# Designing a minibinder against a putative acetyltransferase

The target is a putative acetyltransferase from Pseudomonadota.

Target sequence: MIRPLRHDDTEAVTALWLLSTTLAHPFISPAYWQESLPMLRDDCLPQSWSRTDEQHGVLTGFICVSRESYISALFISPLYHRQGIGNRLMAHAKRQFPMLMLEVYQLNRAARRFYRREGFRLIGRYRNEETGHLVLILQWRQRPA

Starting binder: MEPLIRIVRRIDGERRPIAEVRREGDRVRIGQLNRRGEFVERAIPASDPVARALLALADEFDVELEAN

This is the structural model for those sequences.
């Protein structure tokens, strides 16, 4: 069931995020993500439009979209891959925002394949100074009726 | 057995796991907290692509993270 994130979801979201992002980014030290956690918890989550998928009390995935229409987080629990959760969360975001942008590491091939299937296109790139890796900027726009 | 991946948080002065990955023979067990604070676990075959990725991560790094 997809629903808005609540304050009492923070611990579960943190665990899901740390596990999922470290798995998705084997080319970046897990410690980097641990150090980034306050940004997720204290900045991203409180200030974003957000939805979670919950199954039997477990948060199986979540999405956050900033006011600038950036997907700041989209993560699925490794326990629940290949169940279409990412597609469903993305569909919710696409109904709320006529345009979405995101950043994805070049080396995160699985995420890039997912976003390509979701209709995102490459619009820019840069090197992240902290990690030393290339980051792609992708955009999706709602098609005119 | 010692977990391969641990994510912990300090709760009431104790470091408690909020997500763990363990290898149990030919299966990999993944656990995470639910919304009620209960630890929910599933086991998948070690041959599963997700399991292989988790095992590779644990082999590359000493993965114990704090979510504070």
């Amino acid at each position: 069931m997809i629903r808005p994130l609540r304050h009492d979801d923070t611990e579960a979201v943190t665990a899901l995020w740390l596990l999922s992002t470290t798995l998705a980014h084997p080319f970046i030290s897990p410690a980097y993500w641990q150090e980034s956690l306050p940004m997720l918890r204290d900045d991203c989550l409180p200030q974003s439009w957000s939805r979670t998928d919950e199954q039997h009390g477990v948060l199986t995935g979540f999405i956050c979209v900033s006011r600038e229409s950036y997907i700041s987080a989209l993560f699925i629990s490794p326990l629940y891959h290949r169940q279409g959760i990412g597609n469903r969360l993305m569909a919710h975001a696409k109904r709320q925002f006529p345009m979405l942008m995101l950043e994805v590491y070049q080396l995160n091939r699985a995420a890039r394949r997912f976003y390509r299937r979701e209709g995102f296109r490459l619009i820019g790139r840069y090197r992240n100074e902290e990690t030393g890796h290339l980051v792609l900027i992708l955009q999706w726009r709602q098609r005119p009726a | 057995m010692e977990p391969l991946i641990r994510i912990v948080r300090r709760i009431d002065g104790e470091r408690r796991p909020i997500a763990e990955v363990r290898r149990e023979g030919d299966r990999v067990r993944i656990g995470q907290l639910n919304r009620r604070g209960e630890f929910v676990e599933r086991a998948i075959p070690a041959s599963d692509p997700v399991a292989r990725a988790l095992l590779a991560l644990a082999d590359e790094f000493d993965v114990e993270l704090e979510a504070n």

Every structure and binding outcome here is predicted from models of the complex, not measured.

## 1. V21R

Val21, on the binder's second strand, only grazes target Leu19. What does V21R do? It ranks lower, so the starting design remains the incumbent, the best so far. The model cannot place this variant reliably, but a long, charged side chain may sit poorly beside leucine.

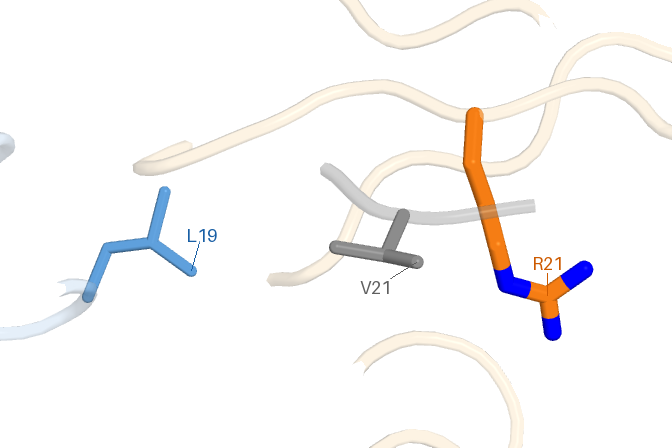
V21R beside target Leu19, with the old side chain gray, the new one orange and target residues blue. In every panel, a dashed line is a polar contact in that particular model; a bond that most other predictions lack is treated as absent in the text.

## 2. E60R

Glu60, on the binder's helix, has no lasting target contact. How does E60R fare? It is predicted to stabilize the complex and becomes the incumbent. Arginine donates a hydrogen bond to the backbone of target Pro26, which glutamate cannot do. That probably outweighs binder Gln32 losing its hydrogen bond to target Leu59.

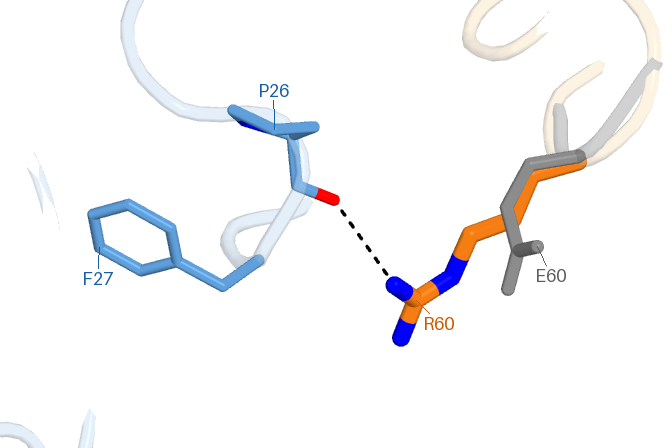
E60R with target Pro26 and Phe27.

## 3. I7K and L54F

The binder's first-strand Ile7 rests on target Leu18 and Leu19, and its helical Leu54 on Leu23. What follows from I7K with L54F? The pair is predicted to be harmful and is dropped. Lysine trades Leu19 for Gln34 and Leu37, while phenylalanine adds Pro78. Either charge among leucines or the ring's bulk could be responsible.

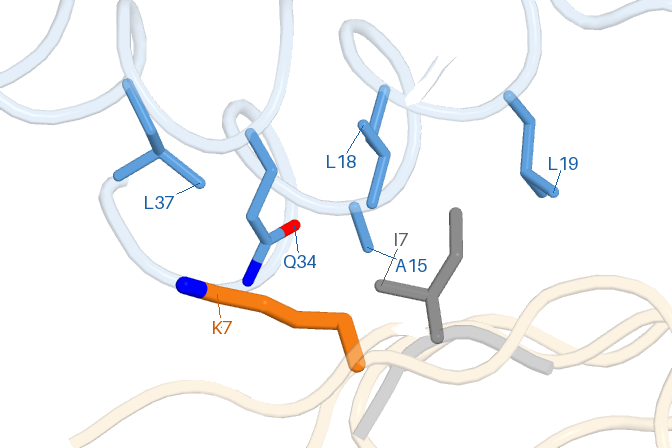
I7K with target Ala15, Leu18, Leu19, Gln34 and Leu37.

## 4. I30W and N68A

Binder Ile30, on the third strand, meets target Leu79, and the backbone of terminal Asn68 hydrogen-bonds to Arg41. Do I30W and N68A help? Together they rank lower. Tryptophan adds target Leu19 and Pro78, but the Arg41 bond disappears, as does binder Gln32's bond to target Ser77. The ring may disturb its neighbors, though its effect is not isolated.

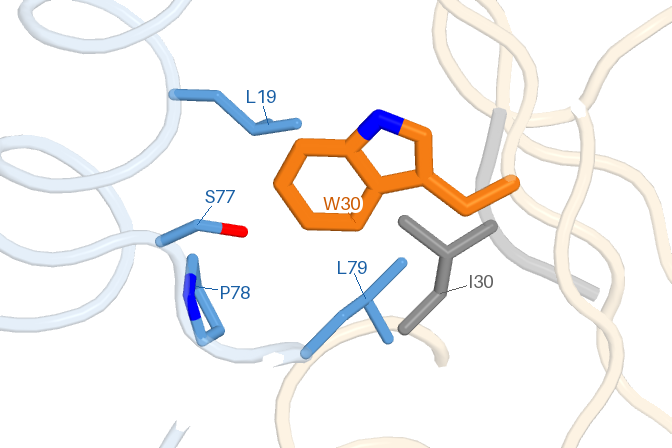
I30W with target Leu19, Ser77, Pro78 and Leu79.

## 5. A67S

Ala67, in the binder's tail, brushes target Thr14, Leu18 and Leu37. What comes of A67S? The variant is expected to be a stronger binder and takes over as incumbent. Serine's contacts remain light. Elsewhere, binder Gln32 regains its bond to target Leu59 and binder Asn34 meets Gly57, while Asn68 releases target Arg41. The local contacts offer no clear explanation.

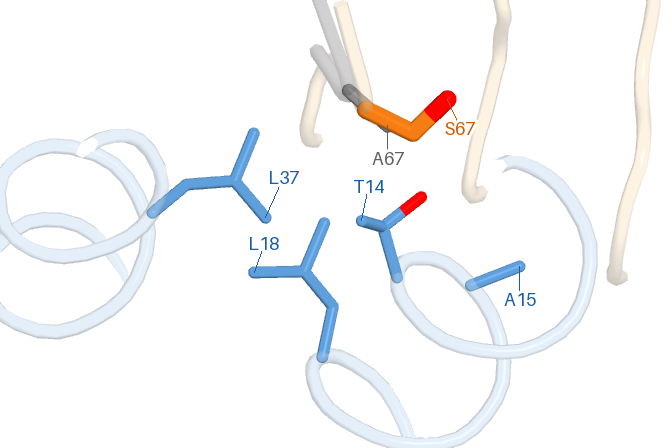
A67S with target Thr14, Ala15, Leu18 and Leu37.

## 6. I18R and L65F

The binder's second-strand Ile18 contacts target Glu11 and Ala15, and its fifth-strand Leu65 contacts Leu18, Pro30 and Gln34. Where do I18R and L65F lead? The pair is predicted to be harmless but no improvement, so the incumbent stays. Arginine swaps Ala15 for Ala12, phenylalanine adds Thr22, and binder Gln32 loses its hydrogen bonds. Gains and losses may cancel.

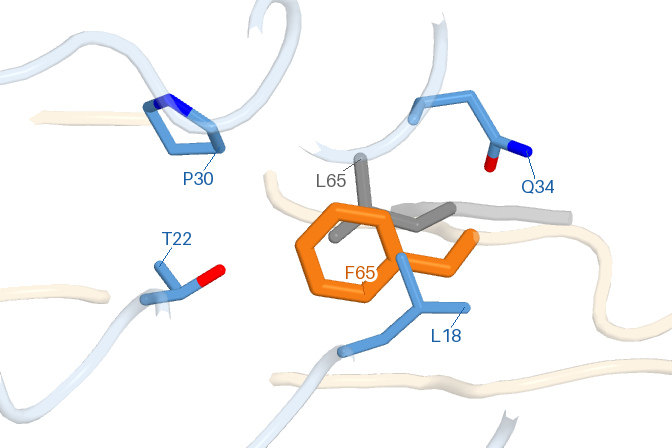
L65F with target Leu18, Thr22, Pro30 and Gln34.

## 7. L65R and S67P

Binder Leu65 still lies against target Leu18, Pro30 and Gln34, with Ser67 skimming the surface near Thr14. What about L65R with S67P? This is predicted to destabilize the complex severely, and no dependable binding arrangement emerges. Arginine brings charge to a largely nonpolar patch and proline restricts the backbone, so either could be costly.

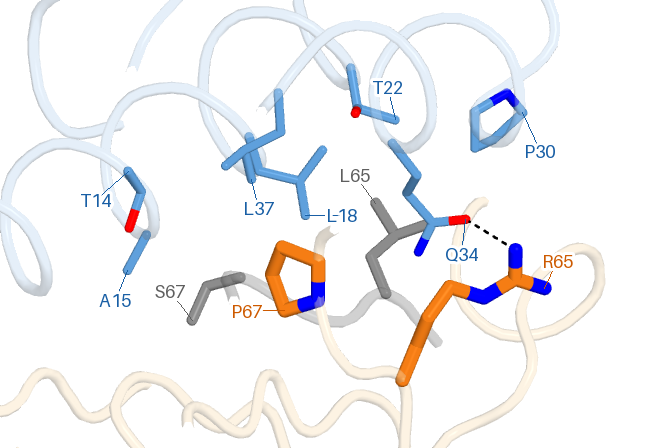
L65R and S67P with target residues including Thr14, Leu18, Pro30 and Gln34.

## 8. R42E and A53K

Arg42, on the binder's fourth strand, leans on target Leu79 and Tyr80, while helical Ala53 scarcely reaches Leu23. How do R42E and A53K compare? They rank far lower. Glutamate keeps only Leu79, and lysine presses against Leu23. Lost reach, altered charge or crowding could each contribute.

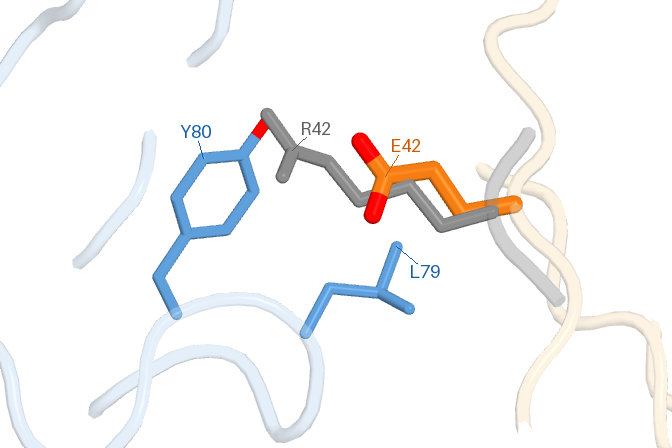
R42E with target Leu79 and Tyr80.

## 9. A53I

Binder Ala53 remains at the fringe of target Leu23. What happens with the nonpolar replacement A53I? It is predicted to be harmful, although isoleucine contacts both Leu23 and Pro26. With the previous trial, this suggests that the helix has little room for a larger residue here.

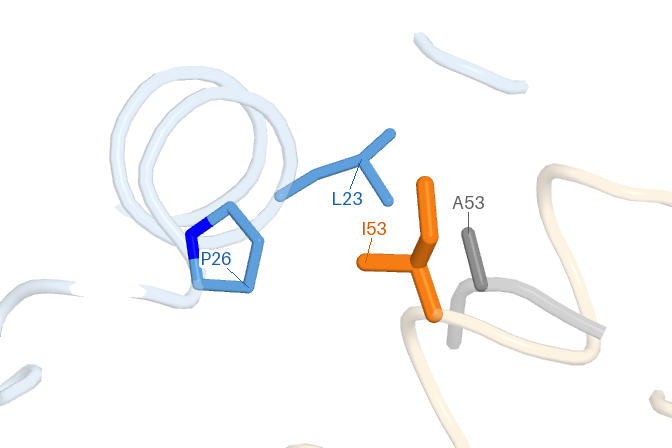
A53I with target Leu23 and Pro26.

## 10. R9K and V50L

The binder's first-strand Arg9 forms a salt bridge with target Glu11, and its helical Val50 hovers near Pro78, His81 and Arg82. What do R9K and V50L bring? They are predicted to be helpful, and both enter the incumbent. Lysine preserves the bridge, while leucine settles against Pro78. Closer packing is plausible, but neither replacement earns the credit alone.

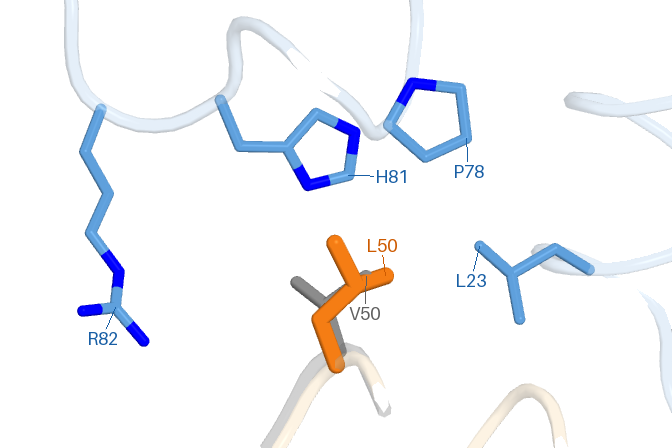
V50L with target Leu23, Pro78, His81 and Arg82.

## 11. S67L

Ser67, in the binder's tail, lightly touches target Thr14, Leu18, Leu37 and Arg41. How does S67L turn out? The variant is expected to be a much weaker binder. Leucine packs against Thr14, Ala15 and Leu18, while binder Val40 leaves target Val58. Bulk here may shift the whole binder, which would fit serine's better showing.

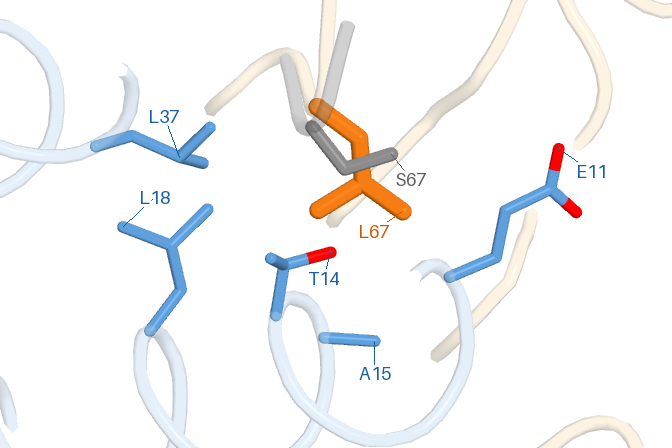
S67L with target Glu11, Thr14, Ala15, Leu18 and Leu37.

## 12. L50F and E66D

Binder Leu50 sits on target Pro78, and fifth-strand Glu66 hydrogen-bonds through its backbone to Gln34. What is the effect of L50F with E66D? The pair ranks far lower, and its position on the target is uncertain. Phenylalanine may be too large, or aspartate, which generally suits strands poorly, may unsettle the backbone.

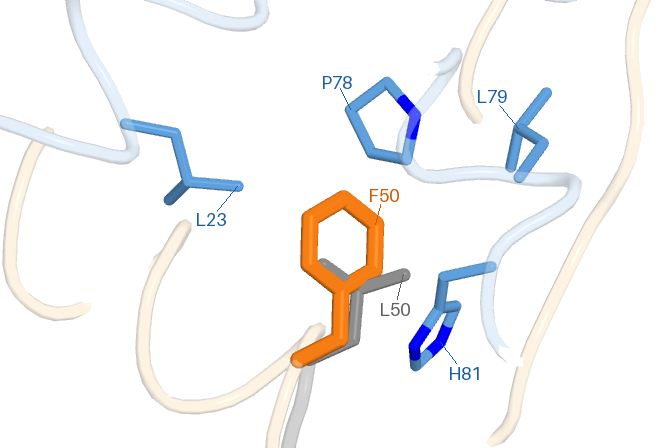
L50F with target Leu23, Pro78, Leu79 and His81.

## 13. Q32E and E66D

The binder's third-strand Gln32 hydrogen-bonds to target Ser77 and touches Leu79, while its Glu66 holds Gln34. And if Q32E accompanies E66D? The combination is predicted to be very harmful, again without a trustworthy model. Burying an acid beside Leu79 could be expensive, but E66D is common to both trials and might explain both.

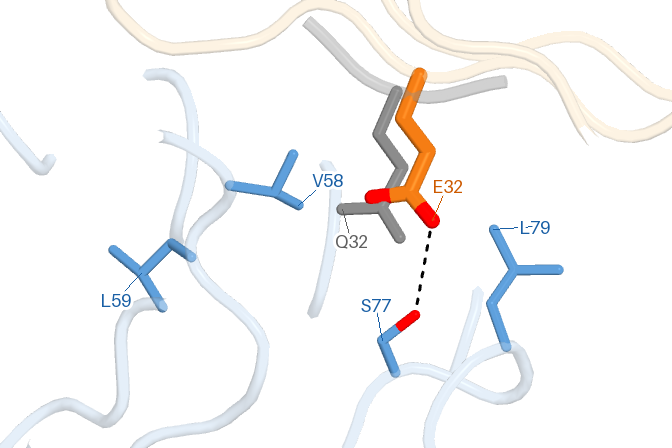
Q32E with target Val58, Leu59, Ser77 and Leu79.

## 14. F61K

Phe61, in the loop after the binder's helix, covers target Ser29 and Pro30. What does F61K change? It is predicted to destabilize the complex greatly, leaving the binder's placement unresolved. Aromatic rings pack well against proline, and flexible, charged lysine probably cannot supply that flat surface.

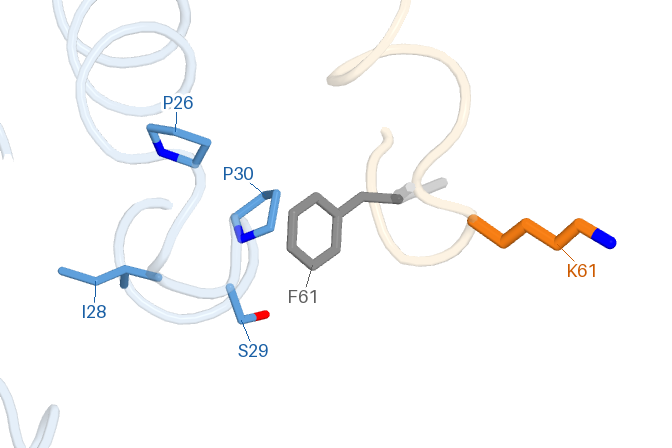
F61K with target Pro26, Ile28, Ser29 and Pro30.

## 15. K9V

Binder Lys9 both touches target Glu11 and forms a salt bridge with it. Where does K9V rank? Far below the incumbent. Valine still contacts Glu11 but cannot pair with its charge. Since arginine and lysine both make that bridge, positive charge appears to be what matters.

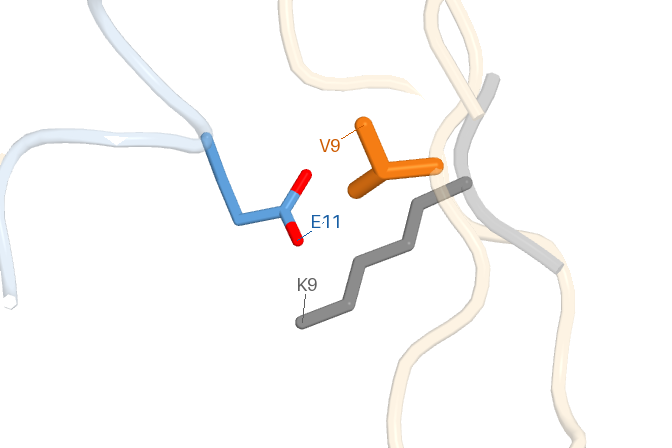
K9V with target Glu11.

## 16. F61W

Binder Phe61 still rests on target Ser29 and Pro30. What should we expect from F61W? It is predicted to stabilize the complex and is carried forward. Tryptophan keeps those contacts, adds Ile28 and hydrogen-bonds to the backbone of Pro26. It likely combines the flat face that lysine lacks with a donor that phenylalanine lacks.

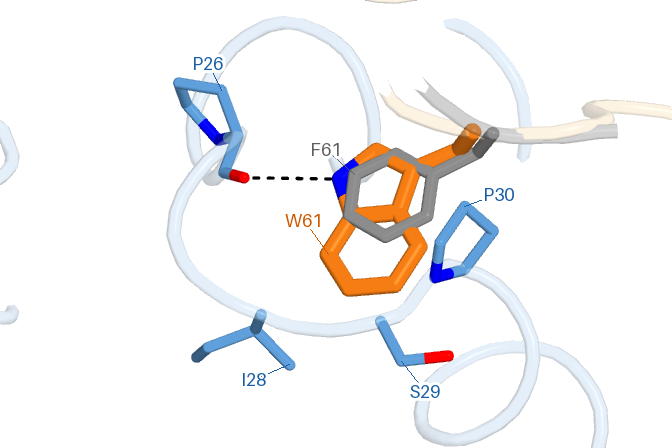
F61W with target Pro26, Ile28, Ser29 and Pro30.

## 17. I18L and Q32M

Binder Ile18 now touches target Ala15, while binder Gln32 meets Val58 and Leu79 and hydrogen-bonds to Leu59 and Ser77. How do I18L and Q32M perform? They rank higher and join the incumbent. The new leucine contacts target Glu11 and Ala15, and methionine gives up the hydrogen bonds to lie against Ala15, Leu16 and Leu79. Nonpolar packing may repay that loss, though the replacements are not tested separately.

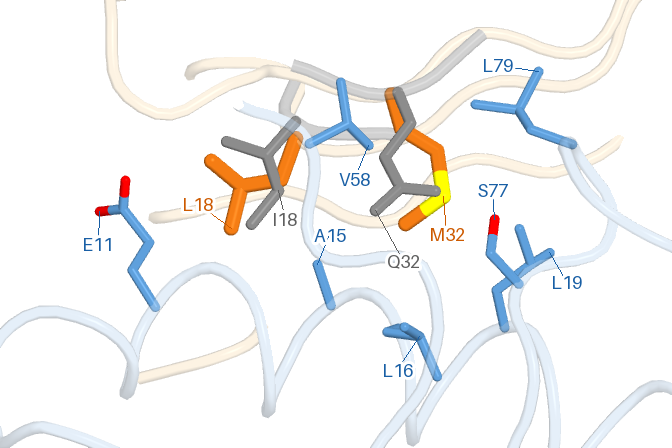
I18L and Q32M with target residues including Glu11, Ala15, Leu16 and Leu79.

## 18. V63A

Val63, on the binder's fifth strand, contacts target Pro30. What results from V63A? The variant is expected to be a much weaker binder and is dropped. Alanine makes no lasting contact, and binder Leu57 leaves target Leu23 and Pro26. Valine probably both covers Pro30 and supports the neighboring helix.

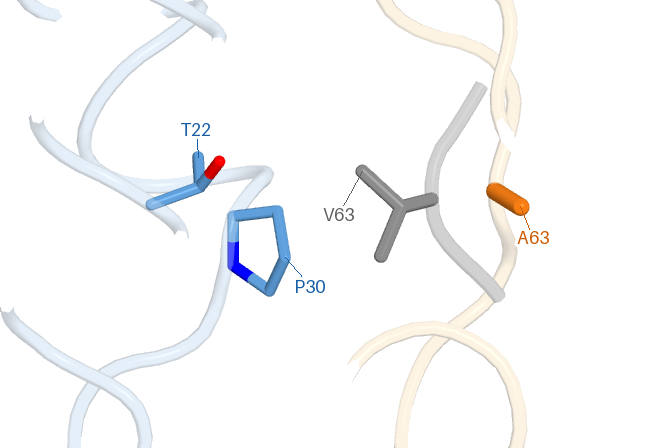
V63A with target Thr22 and Pro30.

## What this target wants

The best design comes from trial 17 and ranks far above the start. It carries R9K, I18L, Q32M, V50L, E60R, F61W and A67S.

Final binder: MEPLIRIVKRIDGERRPLAEVRREGDRVRIGMLNRRGEFVERAIPASDPLARALLALADRWDVELESN

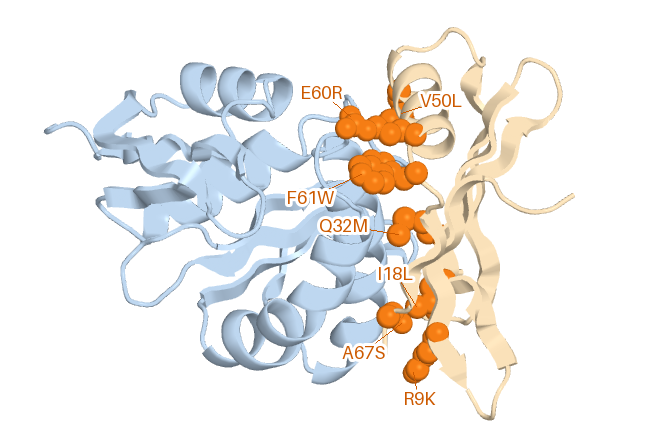
The final complex, with the target pale blue, the binder pale orange and side chains that differ from the start as orange spheres.

The predictions favor a binder that grips the target's Pro26–Pro30 stretch. That calls for an aromatic residue at binder position 61, preferably tryptophan, a hydrogen-bond donor such as arginine at 60, and valine's bulk at 63. They also favor a positive charge at binder position 9, opposite target Glu11.

Much of the remaining modeled interface is nonpolar, though these positions are not tested singly. Binder Ile7, Leu18, Met32 and Leu65 cover the target helix around Ala15 and Leu18. Binder Leu54 and Leu57 meet target Leu23, while binder Ile30, Arg42 and Leu50 hold the target's Pro78–Leu79 loop.

The predictions favor keeping binder positions 53 and 67 small and avoiding arginine at 21. Paired replacements suggest, less firmly, avoiding charge at 7, 32 and 65, acid at 42 and aspartate at 66. Larger side chains often add contacts yet rank lower, so extra bulk is favored only where there appears to be room for it.